# Recognizing a helical surface: a nanobody against a DUF3572 protein

A surface that mixes hydrocarbon with charge poses a problem for any partner. Nonpolar side chains gain from being covered, while charged groups and backbone atoms give up water at a cost unless something replaces it. The site studied here, on a DUF3572 family protein from Alphaproteobacteria, is such a surface. It is largely helical, with leucine, alanine and glycine lying among acidic and basic residues.

The target sequence is: MPLRSKPDSPNPQVLALAALGWVLESQDRADRYLELTGMDPDTLRAGLGDPAVLVSAIEFLTNHEPDLIRAAEALAVTPEELVAAKDALTP

The starting binder, a nanobody of 114 residues, is: QVQLVESGGGLVQAEGSLRLSCLVSGDTDDVLILGWYRQAPGKQREFVARIILDEFLEYADSVRGRFTISKDNSKKTLYLQMGSLQPEDTAVYYCRLRSSGDYWGQGTQVTVSS

Residues are numbered sequentially along each chain, without an antibody numbering scheme. Every structure, gain, loss and tie described here is estimated by computation, not measured. Each mutant is built on the best design so far, the incumbent, and compared with it.

## L53D

When L53D is modeled, the complex is strongly destabilized, and the starting design stays the incumbent. Binder L53, in CDR2, nestles among target L24, L44, R45 and L48, and its backbone hydrogen-bonds to R45. The aspartate mutant cannot be placed reliably on the target. A likely reason is that a short, charged side chain covers these leucines poorly and is costly to strip of water, even with an arginine nearby.

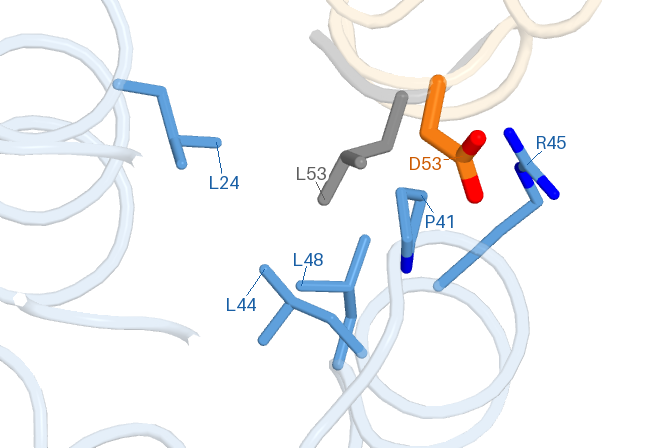
L53D laid onto the earlier design's pose, with the old side chain gray, the new one orange, and target L24, P41, L44, R45 and L48 blue. These views use one predicted model apiece and draw its polar contacts as dashes; the text follows the consensus of the predictions, so the two can differ.

## I33L

The predicted consequence of I33L is stronger binding, and this mutant becomes the incumbent. In CDR1, isoleucine rests against target L24; leucine keeps that contact and also reaches target E25. The two side chains are isomers, so the gain probably comes from shape: moving the branch one carbon outward puts bulk where the target can meet it.

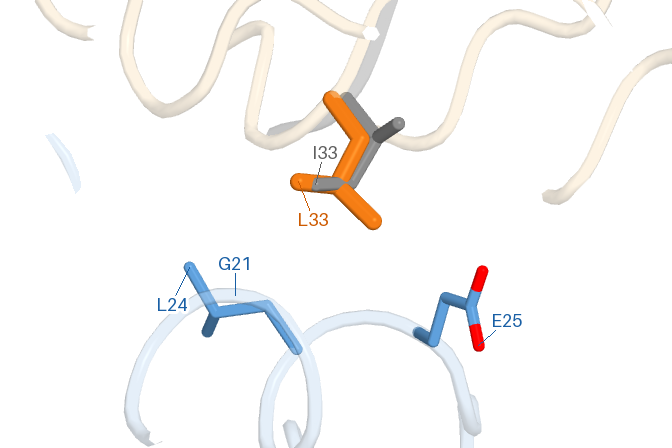
I33L beside target G21, L24 and E25.

## D30G

The computed effect of D30G on binding is neutral, so the edit is not kept. Binder D30, in CDR1, lies against target P41 and close to the like charge of target D42. Glycine removes that charge but only grazes P41. Relief of repulsion may offset the lost contact, or neither may matter much.

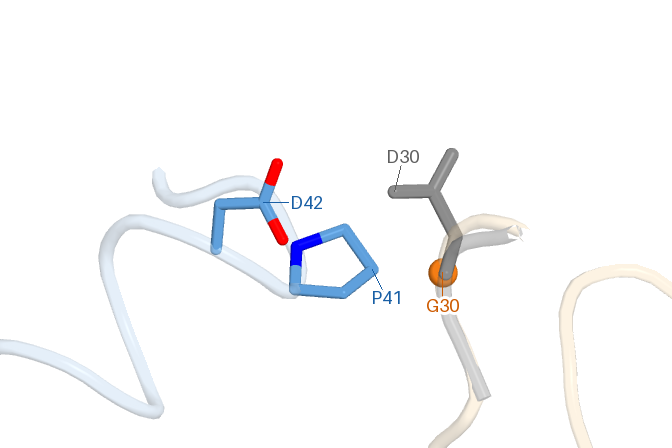
D30G near target P41 and D42.

## R98G

R98G is instructive because it is predicted to impair binding, and it is set aside. Binder R98, in CDR3, hydrogen-bonds to the backbone of target L24 and lies along Q27. Glycine loses both interactions and merely brushes L24 and E25. Arginine's long reach and hydrogen-bond donors appear well suited to the backbone at this end of the target helix.

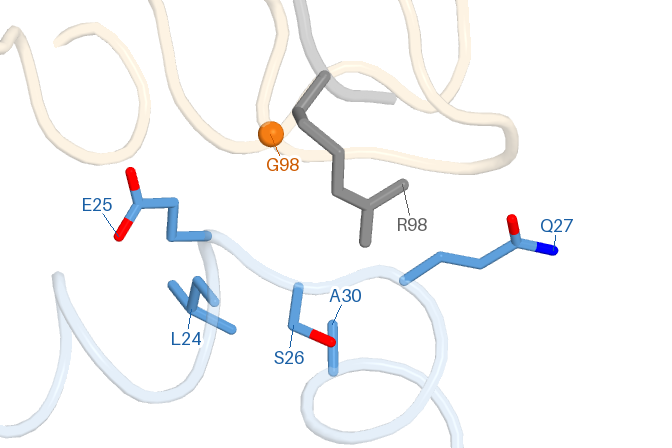
R98G with target L24, E25, S26, Q27 and A30.

## E55N

For E55N, binding is expected to fall, and the incumbent stands. Glutamate and asparagine at this CDR2 position both touch target L48, so the contacts do not explain the loss. Removing the negative charge is evidently not enough to help.

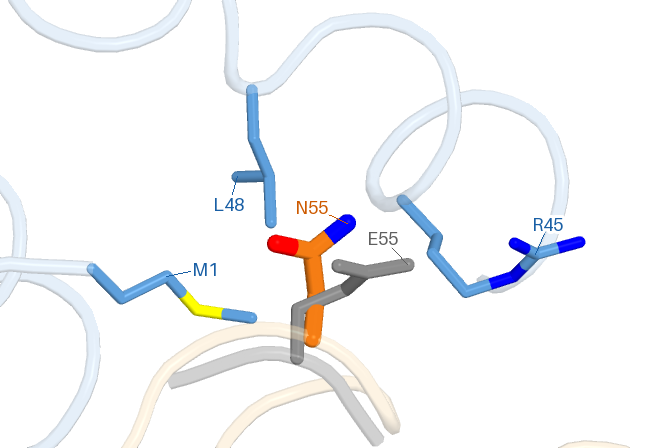
E55N with target M1, R45 and L48.

## E55R

The E55R mutant is a keeper, predicted to bind better, and it takes over as incumbent. Where glutamate meets only target L48, arginine also lies along target R45 and hydrogen-bonds to its backbone. Placing one arginine beside another looks unpromising by charge alone, but the longer side chain seems to repay that cost through its added contacts.

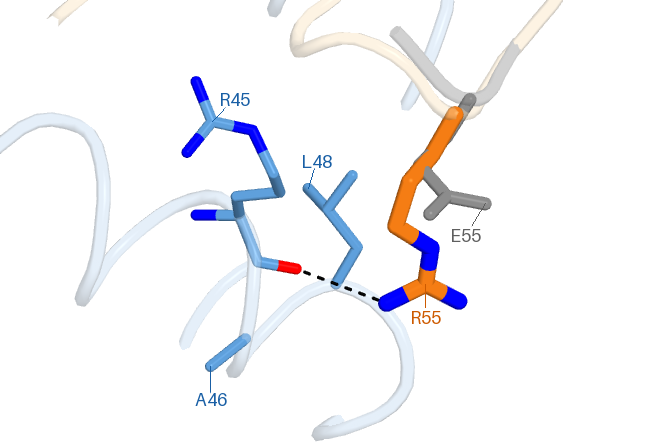
E55R with target R45, A46 and L48.

## L53F and R55M

Modeled together, L53F and R55M destabilize the complex severely, and neither is retained. The incumbent's L53 sits in the target's leucine cluster, with R55 alongside on target R45 and L48; the double mutant has no dependable binding geometry. Phenylalanine may be too bulky, and methionine cannot supply arginine's hydrogen bond, but the two effects cannot be separated.

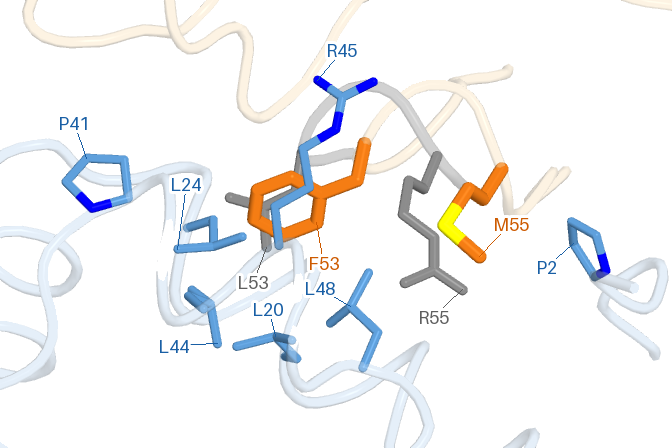
L53F and R55M with target P2, L20, L24, P41, L44, R45 and L48.

## I52H

I52H has the predicted consequence of much weaker binding and is discarded. Histidine, like isoleucine, sits over target G21 from CDR2. Elsewhere, however, binder L33 loses target L24, and binder R55 loses its hydrogen bond to target R45. A glycine leaves the helix surface open to close approach, and a wider, polar ring there plausibly unsettles the neighboring contacts.

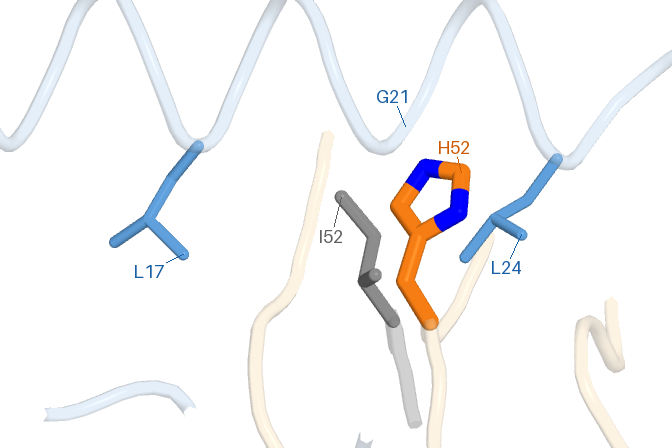
I52H with target L17, G21 and L24.

## R55V

The modeled effect of R55V is strongly detrimental, so arginine stays. Valine still touches target R45 but gives up the backbone hydrogen bond and the contact with L48. Binder L32 also comes away from target L24. A short, branched side chain apparently cannot span this part of the site.

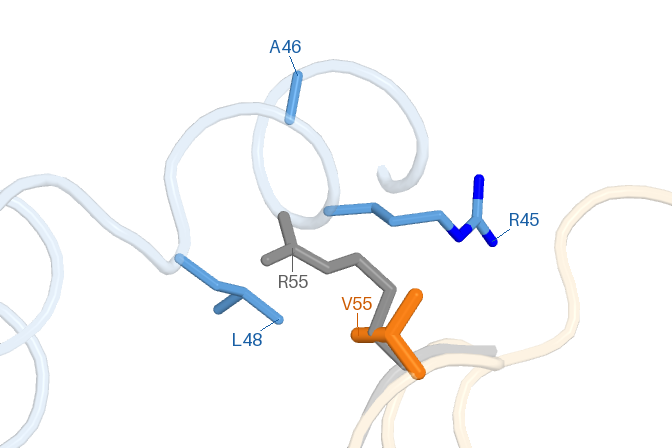
R55V with target R45, A46 and L48.

## I52V and E58D

The pair I52V and E58D deserves attention because it improves predicted binding, and both edits enter the incumbent. Each shortens a CDR2 side chain by one carbon with little local change: valine still covers target G21, and aspartate, like glutamate, only skims target A18. The new contact is elsewhere, between binder F56 and A18. The loop may settle closer to the helix, though neither edit can be credited alone.

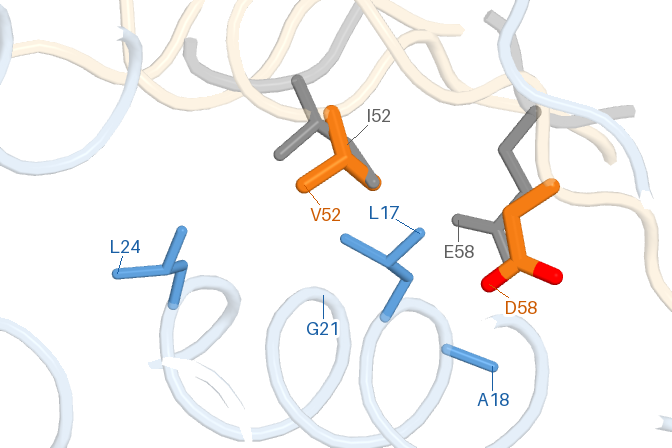
I52V and E58D with target L17, A18, G21 and L24.

## R55Y

For R55Y, binding is expected to hold, and the incumbent keeps its arginine. In the current complex, binder R55 lies against target R45 and L48, close to R45's positive charge and without the earlier hydrogen bond. Tyrosine keeps L48, trades R45 for target L17, and removes the like-charge pairing. Given the results with asparagine and valine, reach and contact area seem to matter more here than charge.

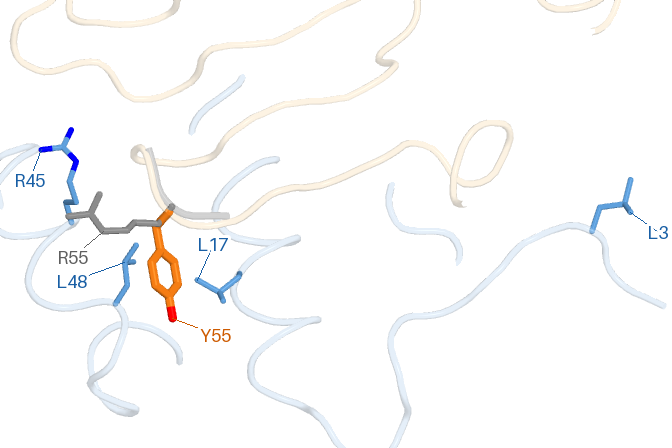
R55Y with target L3, L17, R45 and L48.

## R98H

The R98H mutant is one to drop, with far poorer predicted binding. Arginine bonds to the backbone of target L24 and rests on Q27, whereas with histidine no trustworthy arrangement of the complex emerges. Histidine can donate a hydrogen bond, but its short, rigid ring probably cannot deliver it to the same place. As with glycine, arginine's reach is missing.

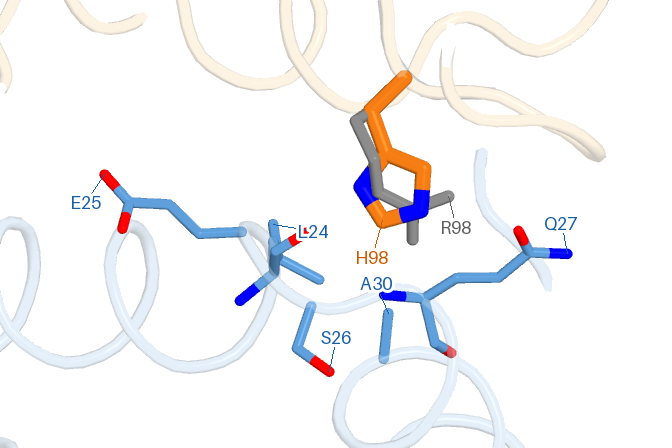
R98H with target L24, E25, S26, Q27 and A30.

## L53Q and R55P

When L53Q and R55P are modeled, the complex is greatly destabilized, and the pair is rejected. The mutant's position on the target is too uncertain to say what replaces the contacts with target L24, L44, R45 and L48. Glutamine would bring a polar amide among leucines, while proline would restrict the CDR2 backbone and lack arginine's length. Either or both could be responsible.

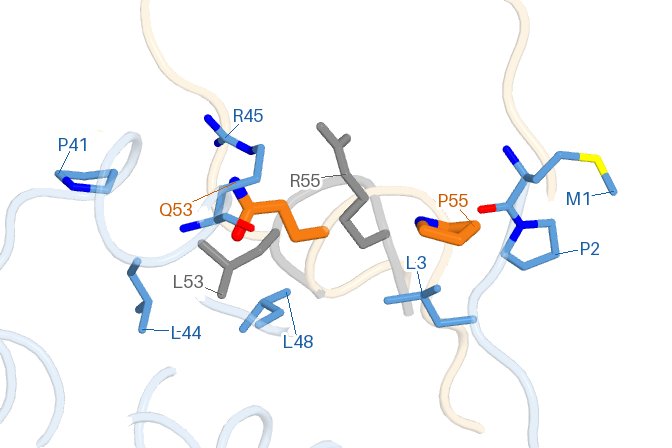
L53Q and R55P laid onto the earlier design's pose, with target M1, P2, L3, P41, L44, R45 and L48.

## L57T

The computed consequence of L57T is weakened binding, and leucine is retained. Binder L57, in CDR2, touches P2 near the target's N-terminus, while threonine makes no lasting contact. Neighboring binder F56 exchanges target V14 and A18 for L48, and binder R50 gains contact with target E25. Leucine may therefore help both by covering the proline and by keeping F56 in place.

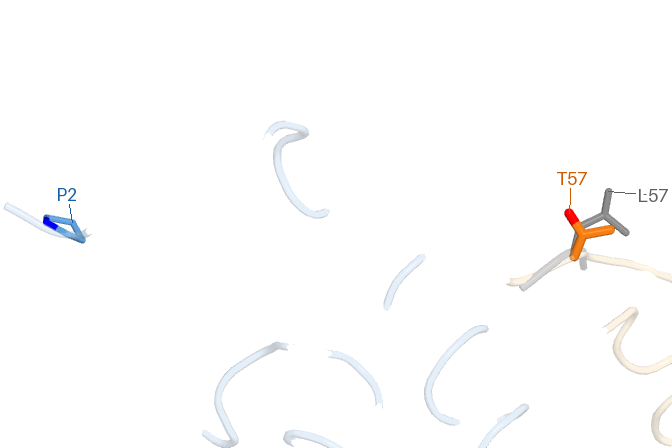
L57T beside target P2.

## F56N

The effect of F56N on predicted binding is sharply unfavorable, and it is not carried forward. The CDR2 phenylalanine spreads across target L3, V14, L17 and A18. Asparagine retains only L17 of these and picks up L48, while binder V52 shifts from target G21 to L17. A small amide seems a poor substitute for a broad ring over this nonpolar patch.

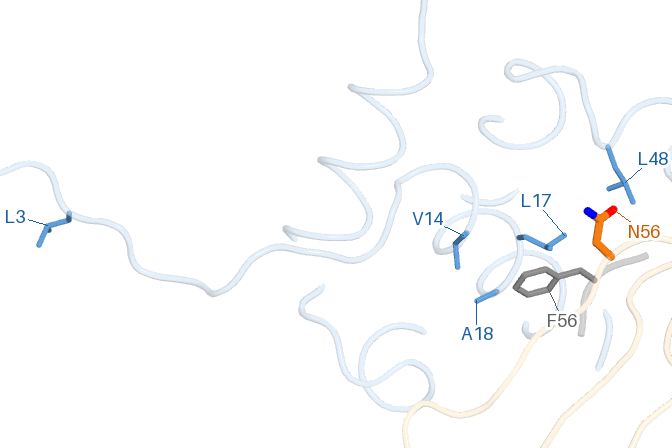
F56N with target L3, V14, L17, A18 and L48.

## V52T

V52T is informative because so small an edit is predicted to impair binding greatly; valine stays. Threonine has nearly the same shape, with a hydroxyl replacing a methyl, yet it makes only glancing contact with target G21 and L24. Binder L32 loses target L24, and binder R96 loses its salt bridge to target E25. Binder R50 gains contact with E25 and a hydrogen bond to the backbone of target A18, without rescuing the mutant. As the histidine result also suggests, the space over G21 seems to favor hydrocarbon.

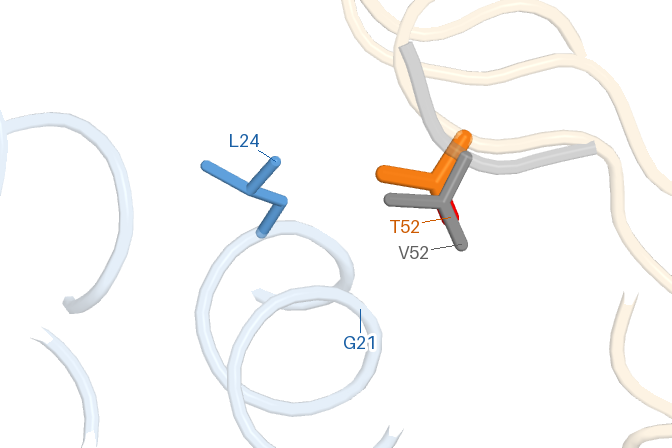
V52T with target G21 and L24.

## L32D

For L32D, binding is expected to fall steeply, leaving the incumbent unchanged. Binder L32, in CDR1, bridges target L24 and P41, and the aspartate mutant finds no convincing way to dock. The likely penalty resembles that of L53D: a carboxylate faces nonpolar groups that cannot replace its water.

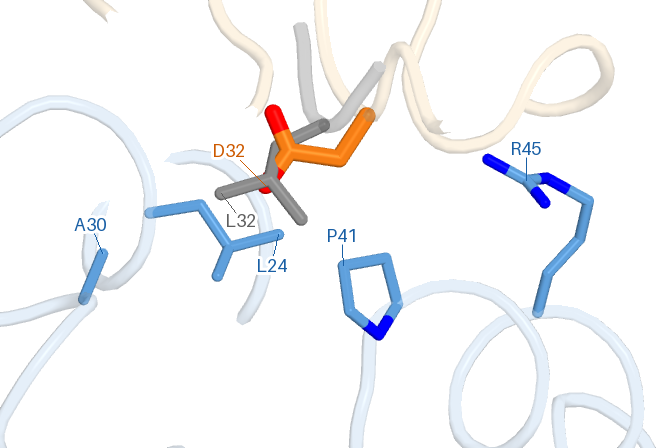
L32D laid onto the earlier design's pose, with target L24, A30, P41 and R45.

## F56V

The F56V mutant is predicted to bind much worse and is dropped. Valine touches target L17 but leaves L3, V14 and A18, and binder L32 loses target L24. Since valine is nonpolar and, like asparagine, fares badly, hydrophobicity alone appears insufficient. The position seems to need the ring's breadth.

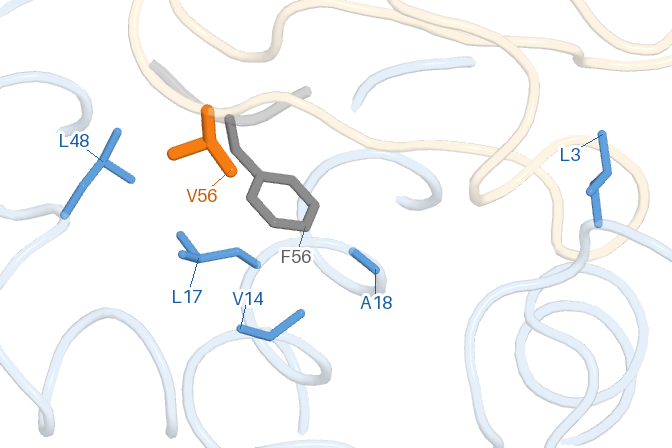
F56V with target L3, V14, L17, A18 and L48.

## L53Y and R55F

Modeling L53Y with R55F gives a heavily destabilized complex, and neither edit is adopted. The incumbent's hold on target L24, L44, R45 and L48 gives way to an unresolved binding mode. Because tyrosine is tolerated at binder position 55, suspicion falls mainly on the large ring at 53, although R55F is not tested alone.

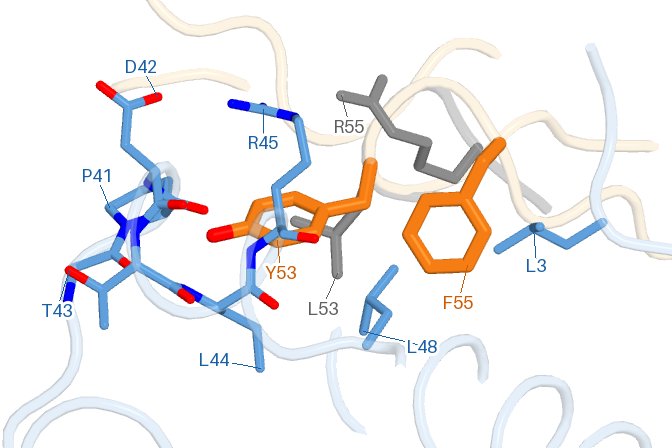
L53Y and R55F laid onto the earlier design's pose, with target L3, D40, P41, D42, T43, L44, R45 and L48.

## The resulting design

The best design carries I33L, I52V, E55R and E58D. It is predicted to bind far better than the starting nanobody, and its interface is modeled with confidence.

Its sequence is: QVQLVESGGGLVQAEGSLRLSCLVSGDTDDVLLLGWYRQAPGKQREFVARIVLDRFLDYADSVRGRFTISKDNSKKTLYLQMGSLQPEDTAVYYCRLRSSGDYWGQGTQVTVSS

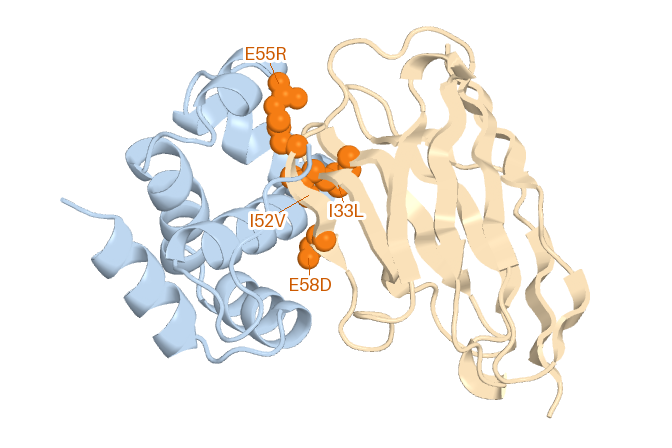
The whole final complex, with the target pale blue, the binder pale orange, and side chains that differ from the start as orange spheres.

## What this target asks of a binder

The predictions favor a closely fitted nonpolar core, supplied by CDR2 and CDR1. Binder position 53 favors leucine against target L24, L44, R45 and L48; every mutant that replaces it fares much worse, although only aspartate is tested alone. Leucines at binder 32 and 33 add to the cover over target L24. Position 52 suits a compact aliphatic side chain over target G21, with valine carried forward alongside D58. Position 56 favors phenylalanine across target L3, V14, L17 and A18, supported by binder L57 against target P2.

Around this core, the predictions favor reach. Arginine and tyrosine serve about equally at binder 55, beside target L48, and arginine is preferred at 98, where it bonds to the target backbone. Binder Y37, R50 and R96 surround target E25 with hydrogen bonds and salt bridges, though no edit tests them directly. Position 30 accepts either aspartate or glycine.

The changes to avoid, by these predictions, are a negative charge at binder 32 or 53, polar side chains at 52, and shorter replacements at 55, 56, 57 or 98. Large rings at 53 are also suspect. Nonpolar character helps on this surface chiefly when the side chain also has the size and shape to fit.